# Reading an Interface Mutation by Mutation: A Nanobody on a YgjP-like Metallopeptidase Domain

W39 is the most distinctive residue of this site: a large aromatic side chain on a target helix, within reach of a binder. The target is a bacterial YgjP-like metallopeptidase domain-containing protein. Along the same helical surface lie Y40, L42, Q43, M46 and V47. A strand contributes Q13 and L14, and K54, K93, R94, E45 and E100 add charge around the greasy patches.

Target sequence: MKVKENNEPPVVQLLNNEIVLRVPDGADLETRRSVLQDWYHLQLEMVIPPLITKWESILNVSVRRFSIRSMKTRWGSCTPKTRSIRFNLELVKRAPECLEYIVVHELVHLLEASHNSKFKTLMDRFYPKWKFYRKELRSLPIKA

The binder is a nanobody, and residues are numbered sequentially along each chain shown.

Starting binder sequence: EVQLVESGGGLVQAGGSLRLSCVASGINIQSNPLAWYRQPPGNERDWVATILILWEFYADSVKGRFTVSRDNAKNTLYLQMNSLEPEDTATYYCWDGMHKIWGQGTLVTVSS

The predicted pose of the binder on its target:
């Protein structure tokens, strides 16, 4: 990622396969981080709702609400009693299939709360390559 | 003065192809999260495809047939639609997720 300063409104661009962050002159590190995080959040907001709708239909479950947050130790979480799901903002940096794997994983928790054999059978049925994507996500730190 | 204008819709026979364009004016859509939606007659607006910086996502009903792309030099979002089916008949809208604006739509009619 490169950071370039100007007097125009903040923008994020892809140039020569690099993400370029344009910020106001003299913007401090916290402002640069906030602009980038807001932009990442927006990216996931465009994709997670359609994925939720797809998997609600396939799994015959209902998600009441979701949120996108920076999370230190998990890629997502599900609170089955409230049908609330949280997704890690860092998923924006991973492959699309990894993001979809996490969507499926958290929605399956609406059917089976623990990571028991029933959970694994559901994952095998609905997202057969899930172990591969789980390994991909574990091989990279969520955040330094 | 900020607007998105779709074009390229029309009547096409099943199995045919169309390329939709969405031209932005008053804003720069380079690298914005952009999407295509469609509204079949008498129905709700359905998601079709989303283009992000590094990835593209598609509704299952259009995977392998539709391709979303952008041309930053022309400030334009595209939807290439191949192997069209009568079920693809709809008004197609582009959406800029950064500015939260819709285009006015372009009608695609696929006849059997």
């Amino acid at each position: 990622m490169k950071v370039k300063e100007n007097n125009e409104p903040p923008v994020v661009q892809l140039l020569n396969n690099e993400i370029v962050l344009r910020v106001p002159d003299g913007a401090d590190l916290e402002t640069r981080r906030s602009v980038l995080q807001d932009w990442y959040h927006l990216q996931l907001e465009m994709v997670i709702p359609p994925l939720i709708t797809k998997w609600e239909s396939i799994l015959n479950v209902s998600v009441r609400r979701f949120s996108i947050r920076s999370m230190k130790t998990r890629w997502g979480s599900c609170t089955p009693k409230t049908r609330s799901i949280r997704f890690n903002l860092e998923l924006v940096k991973r492959a699309p299939e990894c993001l979809e794997y996490i969507v499926v994983h958290e929605l399956v928790h609406l059917l089976e709360a623990s990571h028991n054999s029933k959970f694994k059978t559901l994952m095998d049925r609905f997202y057969p390559k899930w172990k591969f994507y789980r390994k991909e996500l574990r091989s990279l730190p969520i955040k330094a | 003065e900020v607007q998105l204008v779709e074009s390229g819709g029309g009547l096409v026979q099943a199995g045919g192809s169309l390329r939709l364009s969405c031209v932005a004016s008053g804003i720069n859509i380079q690298s914005n999260p952009l999407a295509w939606y469609r509204q079949p007659p008498g129905n709700e607006r359905d998601w079709v495809a989303t283009i992000l910086i590094l990835w593209e996502f598609y509704a299952d009903s259009v995977k392998g047939r539709f391709t979303v792309s952008r041309d930053n030099a022309k400030n334009t979002l595209y939807l290439q639609m191949n192997s069209l089916e009568p079920e693809d008949t709809a008004t197609y809208y582009c959406w800029d997720g950064m500015h939260k604006i819709w285009g006015q739509g372009t009608l695609v009619t696929v006849s059997s």

In the starting model, binder I53 packed against target L14 and W39, L54 also lay on L14, and F57 sat among V47, P96 and L99. Binder W55 covered R94, A95 and P96, while D60 formed a salt bridge with K54. Nothing here was measured: the structures, and every effect on binding, were computed from how a structure prediction model rated the interface. Each mutant was compared with the parent, meaning the best design so far, and replaced it only if predicted to be better.

## 1. G to Y at position 97, K to Q at position 100

With G to Y at position 97 and K to Q at position 100, both in CDR3, the mutant came out far behind the parent in the prediction. In the parent, G97 lightly touched target L42 and M46, and K100 lightly touched L42 and E45. The mutant was not placed on the target with confidence, so its new contacts cannot be read. One plausible reason is bulk: tyrosine is far larger than glycine, and G97 already sat close to the helix.

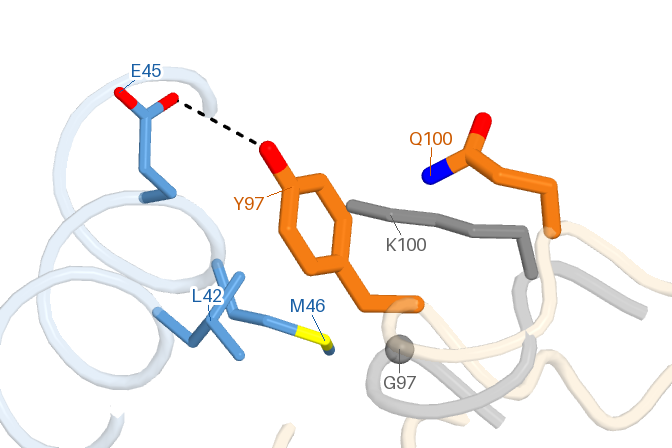
G to Y at position 97 and K to Q at position 100, with the old side chains in gray, the new ones in orange and target residues L42, E45 and M46 in blue. Dashes in these pictures mark polar contacts in a single prediction; the description keeps to bonds found in a majority of the models.

## 2. Q to E at position 30, L to Y at position 54

Q to E at position 30 in CDR1 was joined by L to Y at position 54 in CDR2, and predicted affinity increased greatly. This mutant became the parent. E30 kept the same slight contacts as Q30, with target Q13, L14 and L15. Position 54 changed more: L54 had packed on L14, whereas Y54 packed on Y40 and K93 and hydrogen-bonded to Y40. Binder I53 also gained a backbone hydrogen bond to Q43, and the W55 side chain gained one to the backbone of R94. Tyrosine probably suited this spot because it is both aromatic and polar, though the two mutations were not tested apart.

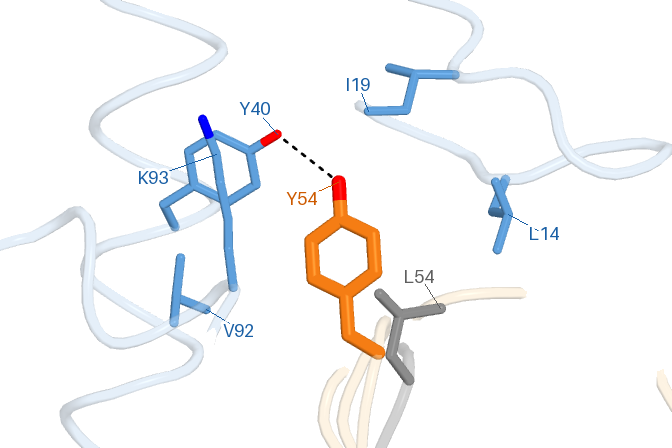
L to Y at position 54, shown with target residues L14, I19, Y40, V92 and K93.

## 3. L to S at position 34, Y to F at position 54

The pair L to S at position 34 and Y to F at position 54 was strongly disfavored by the calculation. S34 touched target M46 as slightly as L34 had. F54 lost the hydrogen bond to Y40 and the packing on Y40 and K93, and rested on I19 instead. Phenylalanine differs from tyrosine only in lacking the hydroxyl, so the missing hydrogen bond may explain part of the loss. The change at position 34 could also have contributed.

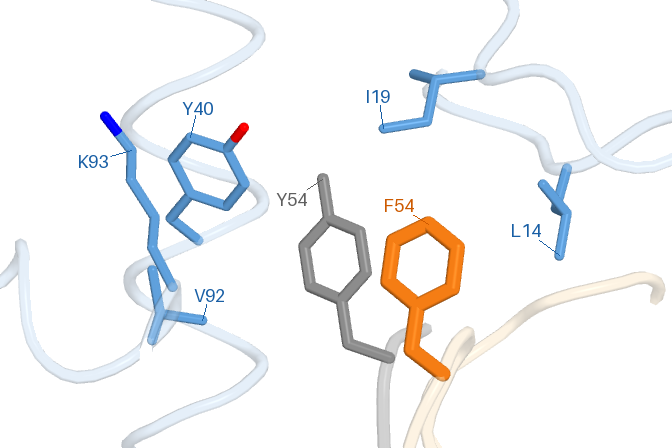
Y to F at position 54, shown with target residues L14, I19, Y40, V92 and K93.

## 4. L to A at position 52, F to Y at position 57, M to K at position 98

Three mutations, L to A at position 52, F to Y at position 57 and M to K at position 98, gave a modelled interface that clearly improved, and the mutant became the parent. A52 kept its packing on target Q43 but gave up M46 and V47. Y57 held the same three neighbors as F57, namely V47, P96 and L99, and K98 stayed on L42. Elsewhere, the T50 side chain gained a hydrogen bond to the backbone of M46, and K100 gained a salt bridge with E45. Less favorably, D60 now lay near the like-charged E100. The added polar contacts may have helped, but the gain cannot be assigned to any one mutation.

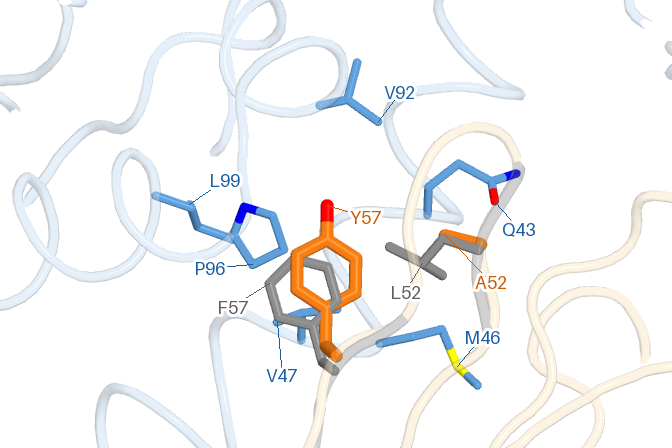
L to A at position 52 and F to Y at position 57, shown with target residues Q43, M46, V47, V92, P96 and L99.

## 5. E to M at position 30, A to Y at position 35, Y to G at position 57

E to M at position 30, A to Y at position 35 and Y to G at position 57 were combined, and predicted affinity decreased sharply. In the parent, E30 and A35 made only slight contacts, the latter with target M46, while Y57 packed on V47, P96 and L99. The mutant had no reliable predicted placement, so its contacts offer no explanation. Glycine has no side chain with which to replace the tyrosine's packing, a likely but unproven part of the loss.

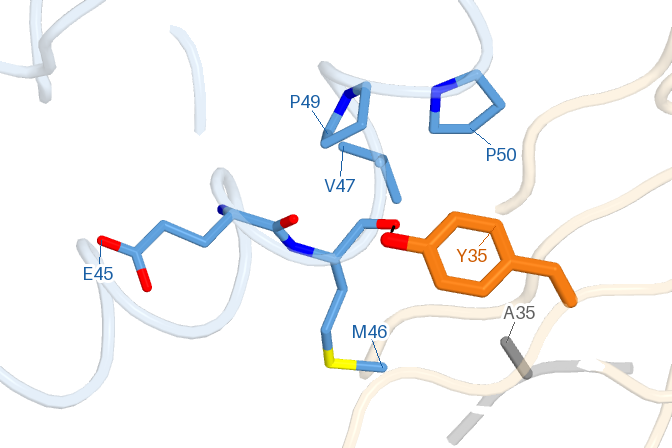
A to Y at position 35, shown with target residues E45, M46, V47, P49 and P50.

## 6. S to K at position 31, Y to Q at position 54

After S to K at position 31 and Y to Q at position 54, the modelled interaction got much weaker. S31 had packed on target Q13, with its side chain hydrogen-bonded to the backbone of L14; K31 made only light contact with W39 and Q43. Q54 left Y40 and K93 for M1. Binder W55 gained V92 but lost A95 and its hydrogen bond to the backbone of R94. Glutamine is polar but not aromatic, which may be why it did not replace Y54.

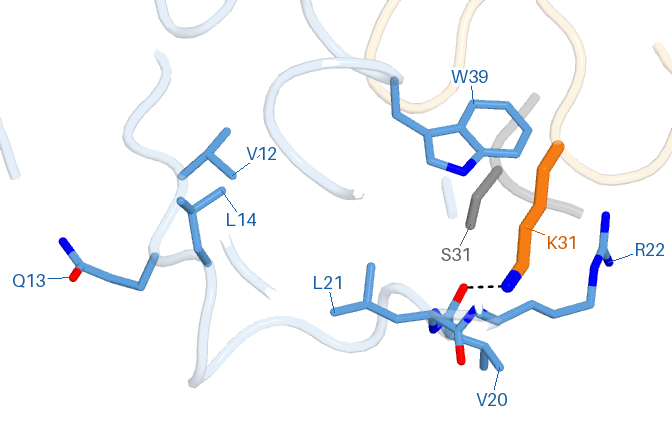
S to K at position 31, shown with target residues V12, Q13, L14, V20, L21, R22 and W39.

## 7. S to N at position 31, K to Y at position 100

This mutant, carrying S to N at position 31 and K to Y at position 100, was level with the parent in the prediction, which was kept. N31 still packed on target Q13, and it exchanged the side-chain hydrogen bond to the backbone of L14 for a backbone hydrogen bond to W39. Y100 lost the salt bridge with E45 and found no steady partner. That salt bridge may therefore matter little, unless N31 offset its loss.

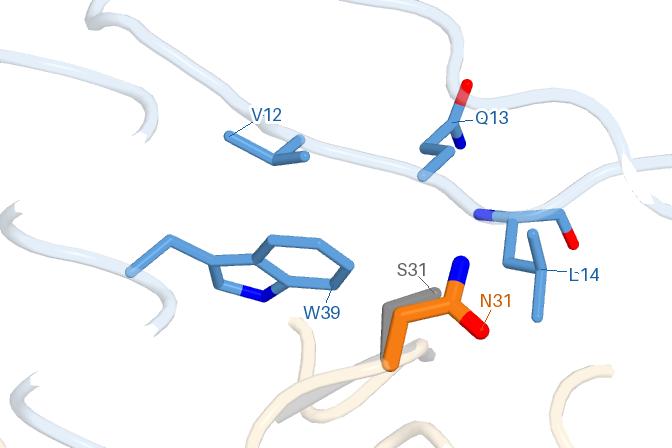
S to N at position 31, shown with target residues V12, Q13, L14 and W39.

## 8. E to V at position 30, Y to L at position 57

With E to V at position 30 and Y to L at position 57, the mutant fell behind the parent in the prediction. V30 touched target V12 and Q13 only lightly. L57 kept V47 but lost P96 and L99. Binder W55 moved onto V47 and away from R94 and A95, and T50 lost its hydrogen bond to the backbone of M46. Leucine is greasy but lacks an aromatic ring, which perhaps left it less able to span the patch that Y57 had covered.

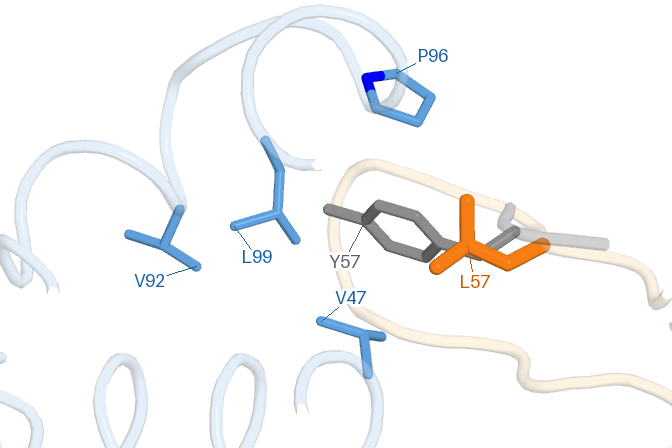
Y to L at position 57, shown with target residues V47, V92, P96 and L99.

## 9. S to Y at position 31, Y to D at position 57

S to Y at position 31 came with Y to D at position 57, and the modelled interface deteriorated badly. Y31 was well connected: it packed on target Q13, hydrogen-bonded to it, and made a backbone hydrogen bond to W39. D57, by contrast, only grazed L51. Binder T50 and W55 lost their hydrogen bonds to the backbones of M46 and R94. A small, charged aspartate is a poor match for the greasy group of V47, P96 and L99, which probably outweighed the contacts gained at position 31.

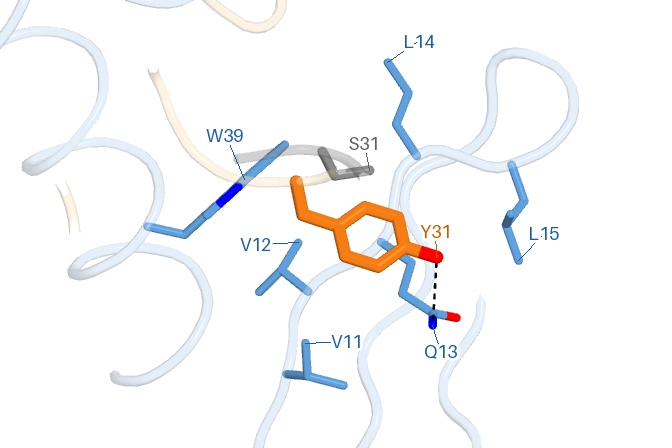
S to Y at position 31, shown with target residues V11, V12, Q13, L14, L15 and W39.

## 10. P to Q at position 33, L to V at position 34

Two neighbors in CDR1 changed, P to Q at position 33 and L to V at position 34, and the result was heavily disfavored by the calculation. P33 had packed on target L42, Q43 and M46; Q33 kept only L42. V34 touched M46 as lightly as L34 had. Binder T50 no longer packed on M46, and K100 lost its salt bridge with E45. Swapping a compact, nonpolar proline for a polar glutamine may have weakened the packing against the helix.

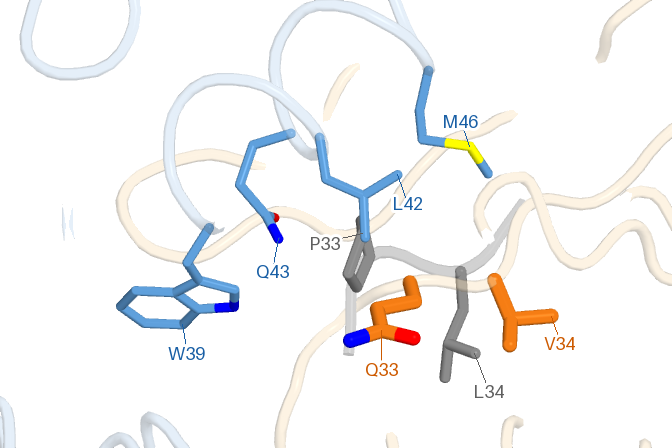
P to Q at position 33 and L to V at position 34, shown with target residues W39, L42, Q43 and M46.

## 11. S to R at position 31, P to S at position 33, Y to L at position 57

S to R at position 31, P to S at position 33 and Y to L at position 57 together brought a large decrease in predicted affinity. R31 moved to target V11. S33 gained a hydrogen bond to Q43 and kept M46, but lost L42. L57 again held V47 without P96 or L99. Binder A52 lost its packing on Q43, and Y54 traded K93 for V92. Lost nonpolar packing is the likeliest common thread, though the three mutations cannot be separated.

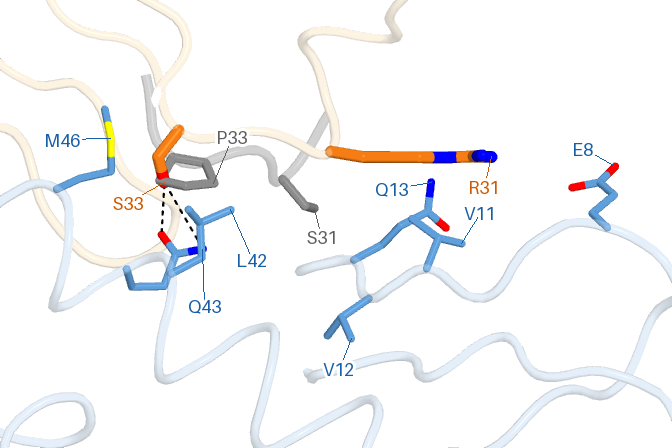
S to R at position 31 and P to S at position 33, shown with target residues E8, V11, V12, Q13, L42, Q43 and M46.

## 12. S to V at position 31, Y to F at position 54

The combination of S to V at position 31 and Y to F at position 54 came out behind the parent, by a clear but not extreme margin in the prediction. V31 packed on target V12, Q13 and L14 and made a backbone hydrogen bond to W39. F54 packed on W39 and Y40, but without the hydrogen bond to Y40 or the contact with K93. Binder W55 also left R94 and A95 for V47 and V92. Losing the tyrosine hydroxyl may again have cost more than the added greasy contacts returned.

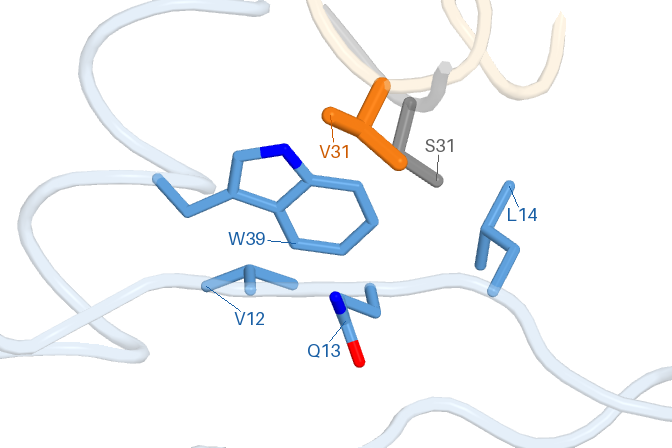
S to V at position 31, shown with target residues V12, Q13, L14 and W39.

## 13. S to K at position 31, Y to V at position 54

For S to K at position 31 with Y to V at position 54, the modelled interaction was far weaker. K31 packed on target V11 and Q13, losing the hydrogen bond to the backbone of L14. V54 brushed Q43 and no longer reached Y40 or K93, and binder Y57 lost L99. Valine is small and cannot hydrogen-bond through its side chain, so it probably could not stand in for Y54.

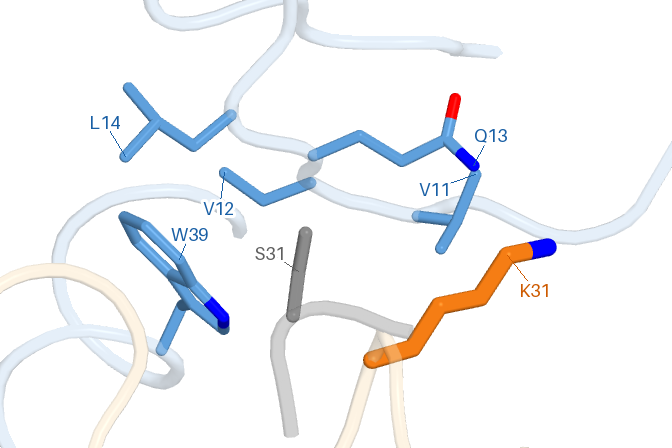
S to K at position 31, shown with target residues V11, V12, Q13, L14 and W39.

## 14. S to A at position 31, W to N at position 55

S to A at position 31 and W to N at position 55 were made together, and the mutant came out clearly ahead in the prediction, becoming the parent. A31 gave up the side-chain hydrogen bond to the backbone of L14, but packed on target Q13 and W39 and made a backbone hydrogen bond to W39. N55 kept the hydrogen bond to the backbone of R94 and the packing on P96, while losing R94 and A95 as packing partners. Binder Y54 added V92. Perhaps the smaller, polar asparagine kept what mattered most at position 55, but the pair was not split.

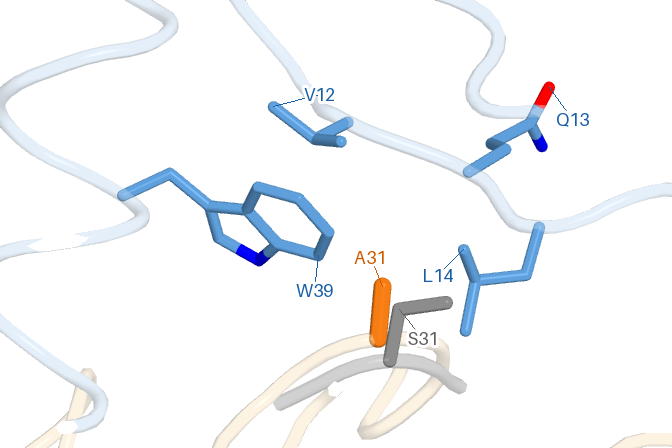
S to A at position 31, shown with target residues V12, Q13, L14 and W39.

## 15. E to Q at position 30, I to P at position 53

E to Q at position 30 and I to P at position 53 gave a mutant that was disfavored by the calculation. The Q30 side chain gained a hydrogen bond to the backbone of target L14. P53 still packed on L14, W39 and Q43, but the backbone hydrogen bond to Q43 was gone, and binder T50 no longer packed on M46. Proline is less able than isoleucine to make backbone hydrogen bonds, which may account for the setback.

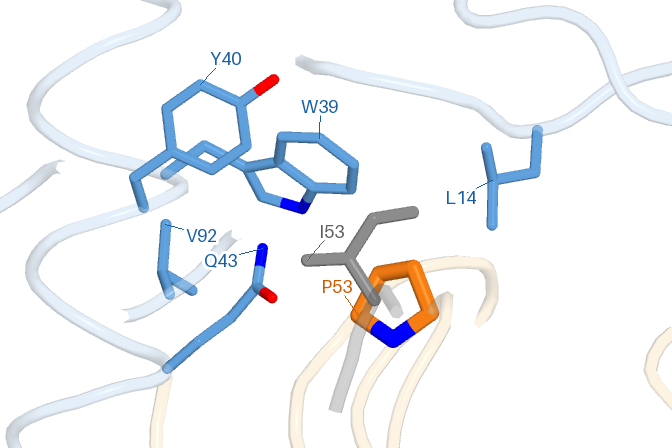
I to P at position 53, shown with target residues L14, W39, Y40, Q43 and V92.

## 16. A to F at position 31, Y to L at position 54

When A to F at position 31 was paired with Y to L at position 54, predicted affinity dropped by a wide margin. F31 kept the backbone hydrogen bond to target W39 but packed on V12, Q13 and L14 rather than on W39 itself. L54 held K93 alone, losing V92 and both contacts with Y40. Leucine has neither a ring nor a polar group, so it likely could not do the work of Y54.

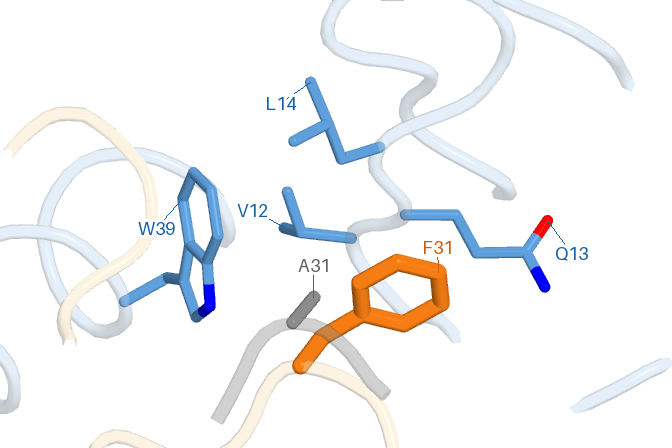
A to F at position 31, shown with target residues V12, Q13, L14 and W39.

## 17. P to F at position 33, Y to E at position 57

P to F at position 33 and Y to E at position 57 left the mutant far behind the parent in the prediction. P33 had packed on target L42, Q43 and M46, and Y57 on V47, P96 and L99. No trustworthy placement emerged for the mutant, so its own contacts explain nothing. A charged glutamate would be expected to fit poorly in the greasy pocket around Y57, and the bulk of F33 may have added to the problem.

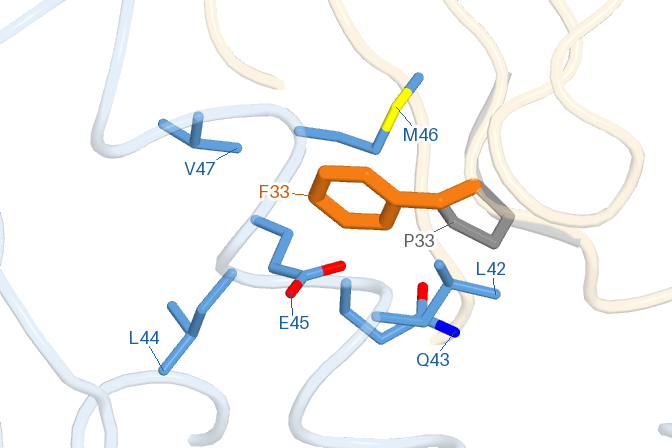
P to F at position 33, with the mutant laid onto the parent's pose and target residues L42, Q43, L44, E45, M46 and V47 drawn.

## The best design

The parent from section 14 remained the best design. It carried E30, A31, A52, Y54, N55, Y57 and K98, and was predicted to bind far better than the starting nanobody.

Final binder sequence: EVQLVESGGGLVQAGGSLRLSCVASGINIEANPLAWYRQPPGNERDWVATIAIYNEYYADSVKGRFTVSRDNAKNTLYLQMNSLEPEDTATYYCWDGKHKIWGQGTLVTVSS

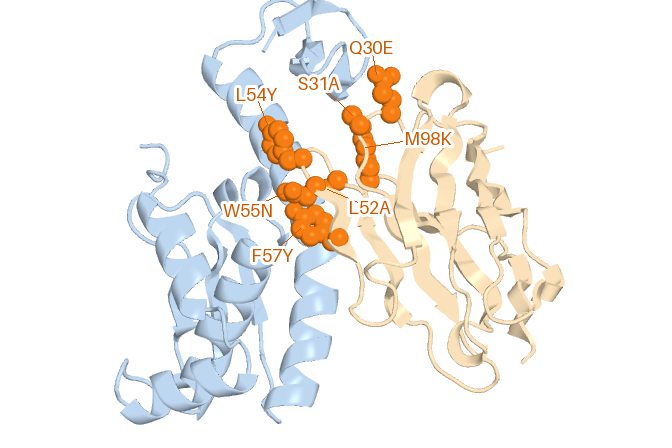
The whole final complex, with the target in pale blue, the binder in pale orange and the side chains that differ from the start as orange spheres.

## What this target wants from a binder

The predictions favor tyrosine at position 54, where it meets target Y40, V92 and K93. Phenylalanine, glutamine, valine and leucine all fell behind there, always alongside a second mutation. At position 57 they favor an aromatic side chain against V47, P96 and L99. Tyrosine was carried forward, while mutants with glycine, leucine, aspartate or glutamate lost ground.

Near Q13 and W39, position 31 is best kept small. Alanine was in the best design and asparagine in a mutant that held level, whereas lysine, arginine, valine, tyrosine and phenylalanine appeared only in weaker combinations. Proline at position 33 suits the helix at L42, Q43 and M46, and no replacement tried there kept pace. Isoleucine at position 53 offers greasy packing on L14 and W39 plus a backbone hydrogen bond to Q43, which proline lost.

Small or polar side chains were accepted at positions 52 and 55, where alanine rests on Q43 and asparagine reaches the backbone of R94. D60, never varied, pairs with K54. The salt bridge from K100 to E45 looks dispensable. The main things to avoid are charge in the greasy pocket around position 57, loss of the tyrosine at position 54 and, more tentatively, added bulk at positions 35 and 97. Because mutations were always made in combination, these are leanings of the model, and only experiments could show whether any of these designs binds.